Refining a minibinder against the protocatechuate 4,5-dioxygenase alpha chain

The surface that this binder covered on the protocatechuate 4,5-dioxygenase alpha chain from Actinomycetes was a largely helical patch, with aromatic and aliphatic side chains in the middle and charged ones around the rim. The binder, a 94-residue minibinder, met it mainly with its second and fourth helices. Nothing was measured experimentally; all structures and binding effects are computational predictions.

Target sequence: MTSTTPIVEGTYVYDIVQSKRGRPLNRLCLSLKESANRDQFVDDENAYCDRFGLDDDLKKAVLERDWVQMLDLGGSIFYIIKLAAIDKKSMQDLGGIFTGMTTEDFIAELRAGGRSFD

Starting binder sequence: MSEREKLFEAIDEKLDELERLVGDPEIKEFIRFLQEMIIVVSKKPFFEKNRAYLRFQVQAISDLIAQLADDDDEDVKEAVEGLSELLEELRKFL

Each variant was compared with the parent sequence, the best design up to that point. Mutations always refer to the binder.

The first variant was E29->G, at a helix 2 glutamate that rested against target M91. Predicted affinity was essentially unchanged. Glycine only grazed M91, suggesting that this contact contributed little.

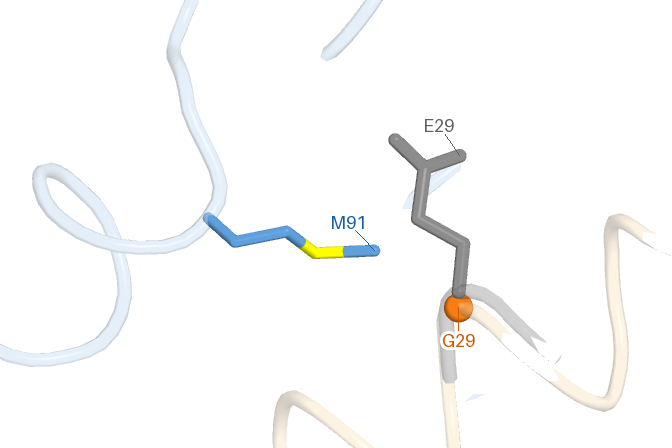
E29->G beside target M91, with the old side chain in gray, the new in orange and target residues in blue. These views use one predicted model apiece and draw its polar contacts as dashes; the text counts only contacts that most of the models share.

D70->E/E88->I changed a loop residue and a helix 5 residue, neither in lasting contact with the target. The pair was predicted to be tolerated. The replacements also stayed clear of the interface.

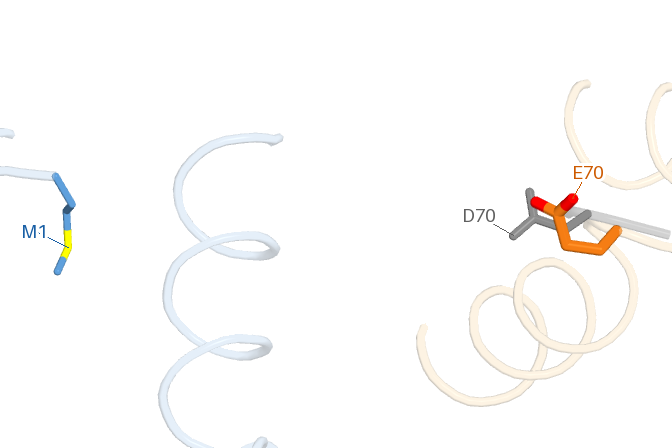
D70->E, with target M1.

I61->L exchanged a helix 4 residue that did not engage the target. The variant scored level with the parent sequence. Leucine, similar in size and character, made no contact either.

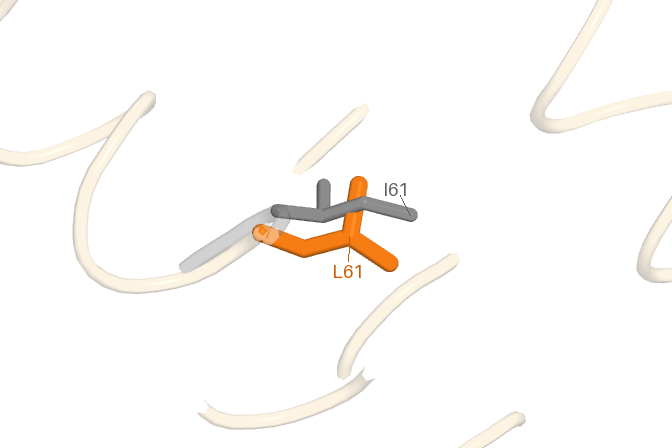
I61->L, with no target residue near enough to draw.

E26->M/E36->K replaced two helix 2 glutamates. E26 formed salt bridges with target K33 and K82 and touched F78, while E36 hydrogen-bonded to target Q92 and lay against F106 and L110. The variant was predicted to diminish binding. M26 touched only K82, K36 only L110, and the binder moved on the surface. Losing the polar pairings probably hurt, though either mutation could be responsible.

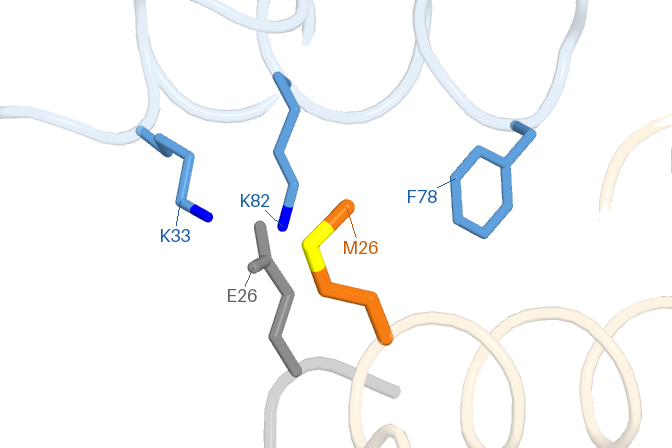
E26->M, with target K33, F78 and K82.

In I27->T/K43->S, the helix 2 isoleucine had leaned on target F78, and the loop lysine had held target E109 by a salt bridge and a backbone hydrogen bond. Predicted affinity fell sharply. No reliable binding arrangement emerged, so the new contacts are unknown. Short polar residues may have weakened both ends of the interface at once.

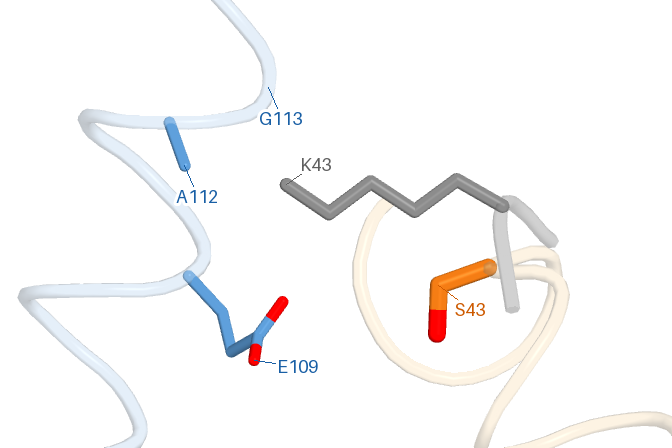
K43->S, with target E109, A112 and G113.

F30->Y/E88->K altered a helix 2 ring nestled among target I77, F78 and I81, along with the noncontacting position 88. The score hardly moved. Tyrosine kept the same neighbors, apparently finding room for its hydroxyl, and K88 stayed off the target.

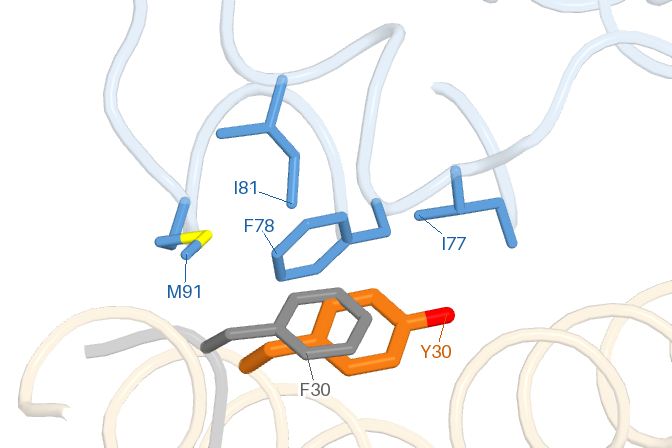
F30->Y, with target I77, F78, I81 and M91.

F30->L/Q67->E changed that ring together with a helix 4 glutamine that touched target F78 and hydrogen-bonded to Y79. This variant was inferior by the score. L30 reached F78 and M91 but lost I77 and I81, and E67 lost the bond to Y79. Leucine may fill the hydrophobic patch less well than a ring, although its effect was not isolated.

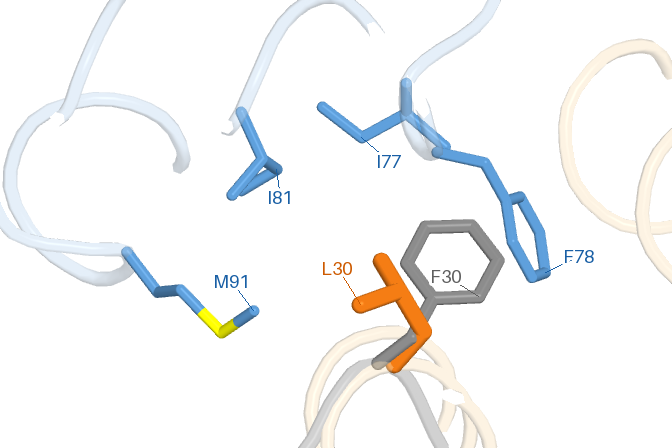
F30->L, with target I77, F78, I81 and M91.

E29->G/F33->N removed the glutamate beside target M91 and a helix 2 phenylalanine set among target I77, M91, L94 and G95. It was predicted to be damaging. G29 made no lasting contact, N33 kept only M91 while bonding to Q92, and the binder shifted. Since E29->G alone had been neutral, the likely cause was putting a small amide into a hydrophobic hollow.

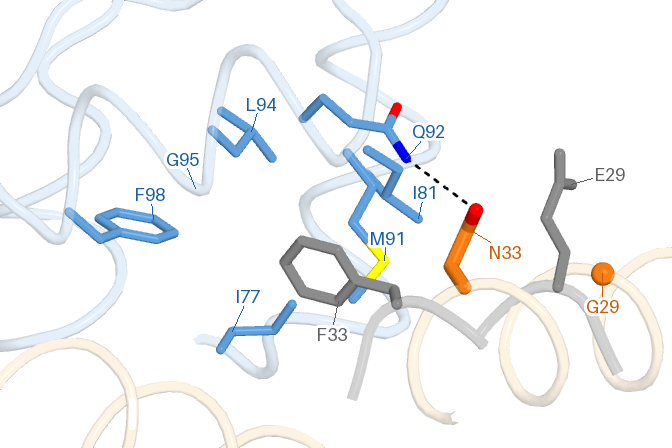
F33->N and E29->G, with target I77, I81, M91, Q92, L94, G95 and F98.

K43->R changed only the loop lysine paired with target E109. It was predicted to boost binding. Arginine kept the salt bridge, hydrogen-bonded to the backbone of target A112 and lay against A112 and G113. Its longer, broader side chain probably let it hold the charge pair while also engaging the end of the target helix. This variant became the parent sequence.

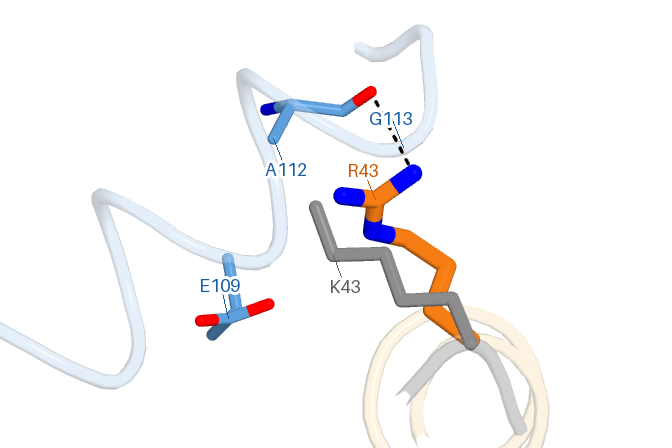
K43->R, with target E109, A112 and G113.

F56->W/Q67->F altered helix 4, where F56 touched target L71, I77 and F98, and Q67 met target F78 and Y79. The variant scored about the same as the parent sequence. W56 contacted V68, L71 and F98 and bonded to D72, while F67 lay against F78 and Y79. These gains may have been offset elsewhere, as binder D63 lost its bond to the I77 backbone.

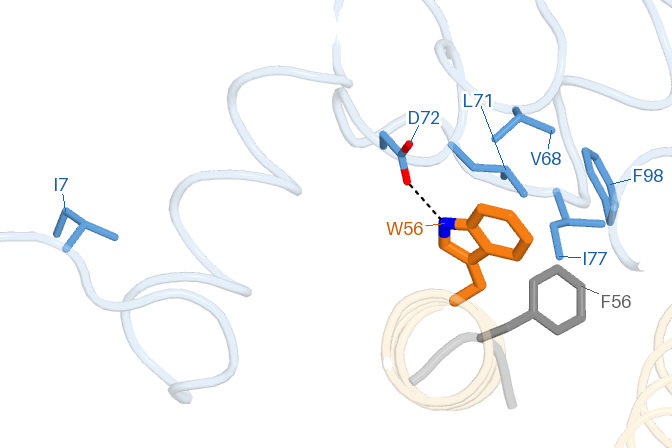
F56->W, with target V68, L71, D72, I77 and F98.

E36->D/D63->L shortened the glutamate bonded to target Q92 and replaced a helix 4 aspartate bonded to target S76 and the I77 backbone. The variant scored far below the parent sequence. D36 lost Q92 but found a salt bridge with R115, and L63 merely touched Y14 and S76. Leucine's side chain cannot accept hydrogen bonds, so the new charge pair presumably failed to cover the losses at the two sites.

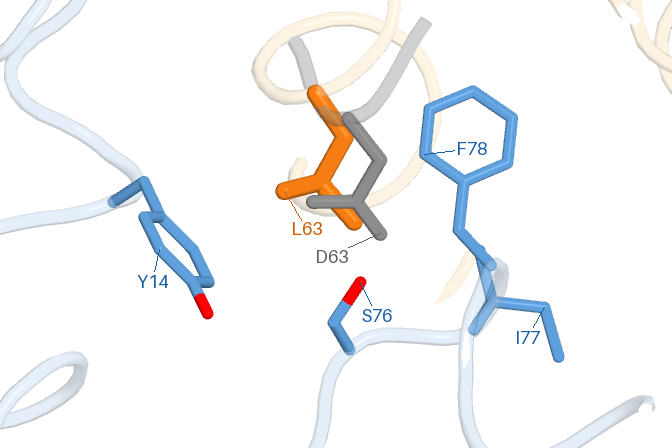
D63->L, with target Y14, S76, I77 and F78.

E5->Q/F56->R combined a helix 1 position away from the target with the ring that touched target L71, I77 and F98. Predicted affinity rose. Q5 made no contact, whereas R56 stayed against L71 and hydrogen-bonded to the F98 backbone. Arginine offers both a hydrocarbon stem and a polar tip, making it the likelier contributor, though it was not tested alone. Both mutations joined R43 in the parent sequence.

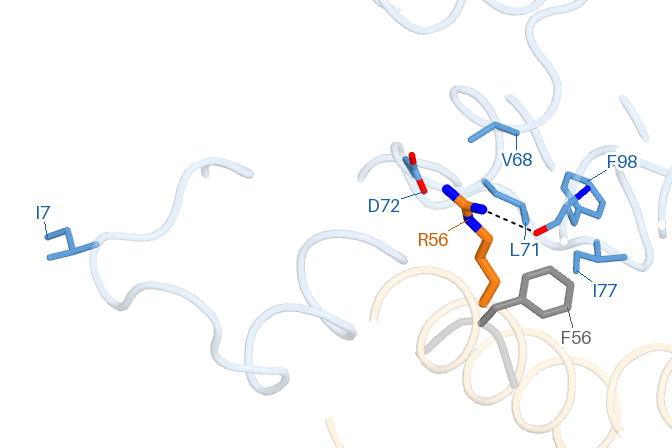
F56->R, with target V68, L71, D72, I77 and F98.

I39->L/K44->T changed a helix 2 isoleucine lying against target L110 and G113, and a helix 3 lysine then without a lasting partner. The pair was predicted to be severely damaging. L39 met R115 and F117 instead, T44 brushed M101, and the binder shifted, breaking its bonds from R56 to the F98 backbone and from D63 to S76. Isoleucine's branching may have helped seat the helix, but the threonine could also have mattered.

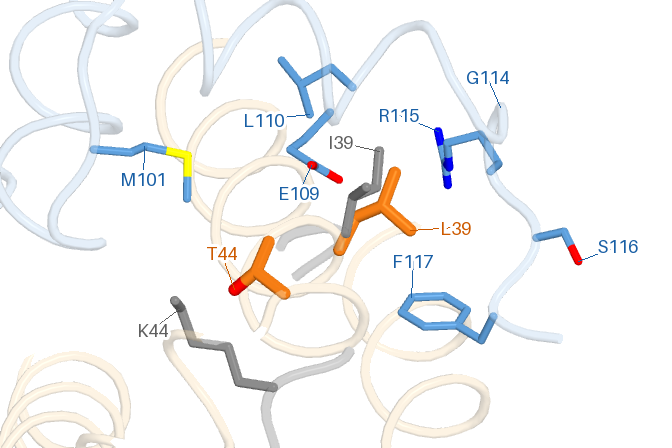
I39->L and K44->T, with target M101, E109, L110, R115 and F117.

Y53->A/D63->E trimmed a helix 4 tyrosine covering target F98, T99 and G100, and lengthened the aspartate bonded to target S76 and the I77 backbone. The result was superior by the score. A53 touched only T99, while E63 kept the aspartate's bonds and added one to the F78 backbone. Binder R55 also gained a salt bridge with target E9. The longer acid probably reached the backbone NH groups at the start of the target helix more easily, although removing the tyrosine may have helped too. Both mutations entered the parent sequence.

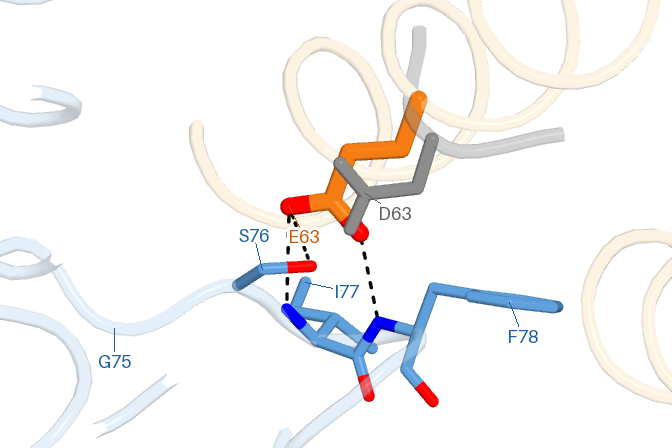
D63->E, with target G75, S76, I77 and F78.

F30->L/F33->G replaced both helix 2 rings, which together covered target F78, I81, M91, L94, G95 and F98. Predicted affinity dropped steeply. L30 touched I77 and F78, G33 scarcely reached M91, and binder E26 lost its salt bridge to target K33. The hydrophobic center was probably left underfilled, and glycine may also have loosened the helix.

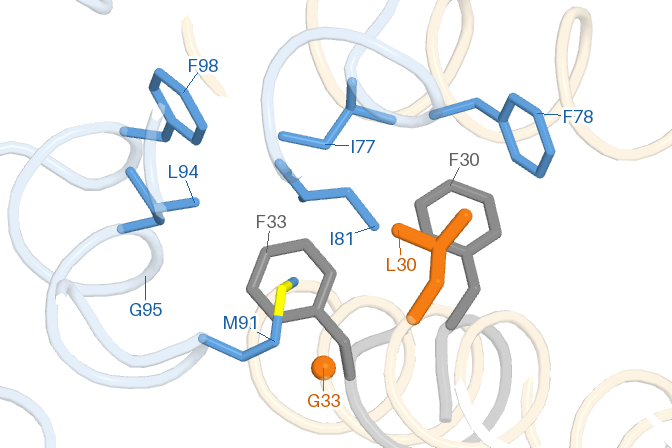
F30->L and F33->G, with target I77, F78, I81, M91, L94, G95 and F98.

R32->V/A53->E changed a helix 2 arginine that grazed target M91 and the alanine next to target T99. It was predicted to diminish binding greatly. The binder adopted a different orientation, with neither new residue holding the target. A charge near T99 may be unwelcome, but the contacts do not explain so large a change.

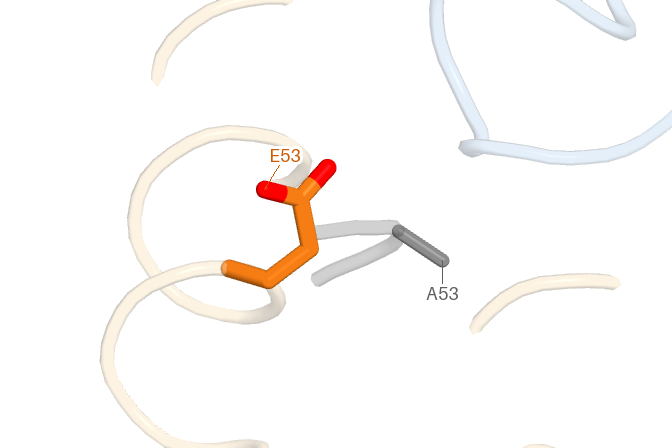
A53->E, with no target residue near enough to draw.

R56->L/E63->R replaced the arginine spanning target V68, L71 and F98, and the glutamate bonded to target S76 and the I77 and F78 backbone. The variant was far inferior by the score. L56 still touched L71 and F98 but lacked the backbone bond, and R63 only skimmed S76 and Y79. A positive hydrogen-bond donor likely suits those NH groups poorly, though the loss at position 56 may have added to the effect.

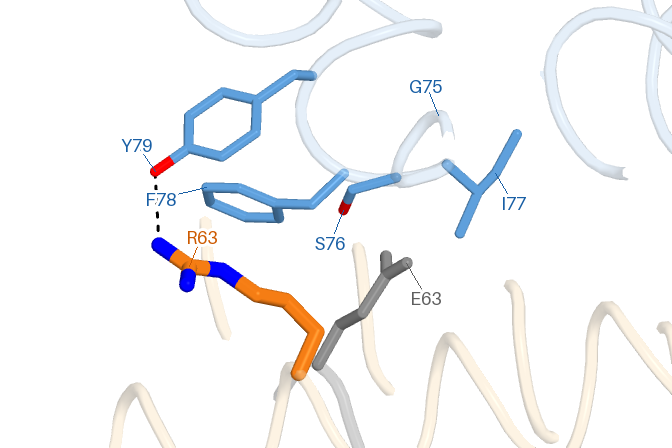
E63->R, with target G75, S76, I77, F78 and Y79.

The best design overall carried E5->Q/K43->R/Y53->A/F56->R/D63->E. It scored far above the starting binder, with a confidently predicted interface.

Final binder sequence: MSERQKLFEAIDEKLDELERLVGDPEIKEFIRFLQEMIIVVSRKPFFEKNRAALRRQVQAISELIAQLADDDDEDVKEAVEGLSELLEELRKFL

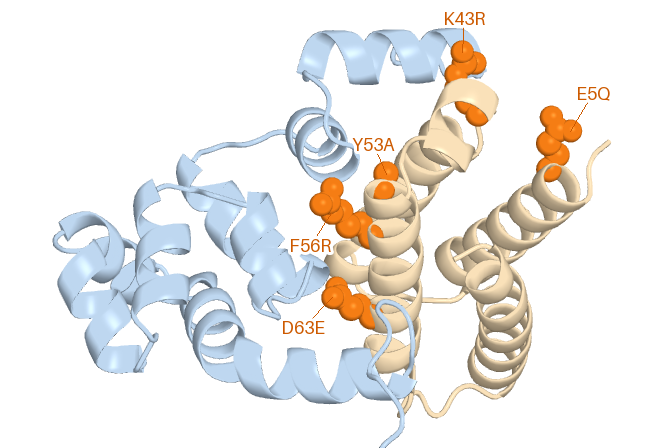
The final complex, with the target in pale blue, the binder in pale orange and the side chains that differ from the start as orange spheres.

For this target, the predictions favor a hydrophobic center held between polar anchors. Aromatic rings at binder positions 30 and 33 cover the patch from target F78 and I81 to M91, L94 and F98, with tyrosine tolerated at 30. Binder I27 supports them at target F78, and I39 and V40 extend the coverage to L110. Around that center, the predictions favor arginine at 43 for target E109 and A112, arginine at 56 for target L71 and the F98 backbone, and an acid at 63, preferably glutamate, for target S76 and the backbone just beyond it. The glutamates at 26 and 36 appear worth keeping for the target's lysines and Q92, while alanine suffices at 53.

Binder positions 29, 61, 70 and 88 tolerated the changes tried. The predictions argue against shrinking the central rings, removing the charges at 26 or 43, placing a hydrophobic or positive residue at 63, and introducing leucine at 39 or glutamate at 53. These cautions come from paired mutations, so the share of any single change remains uncertain.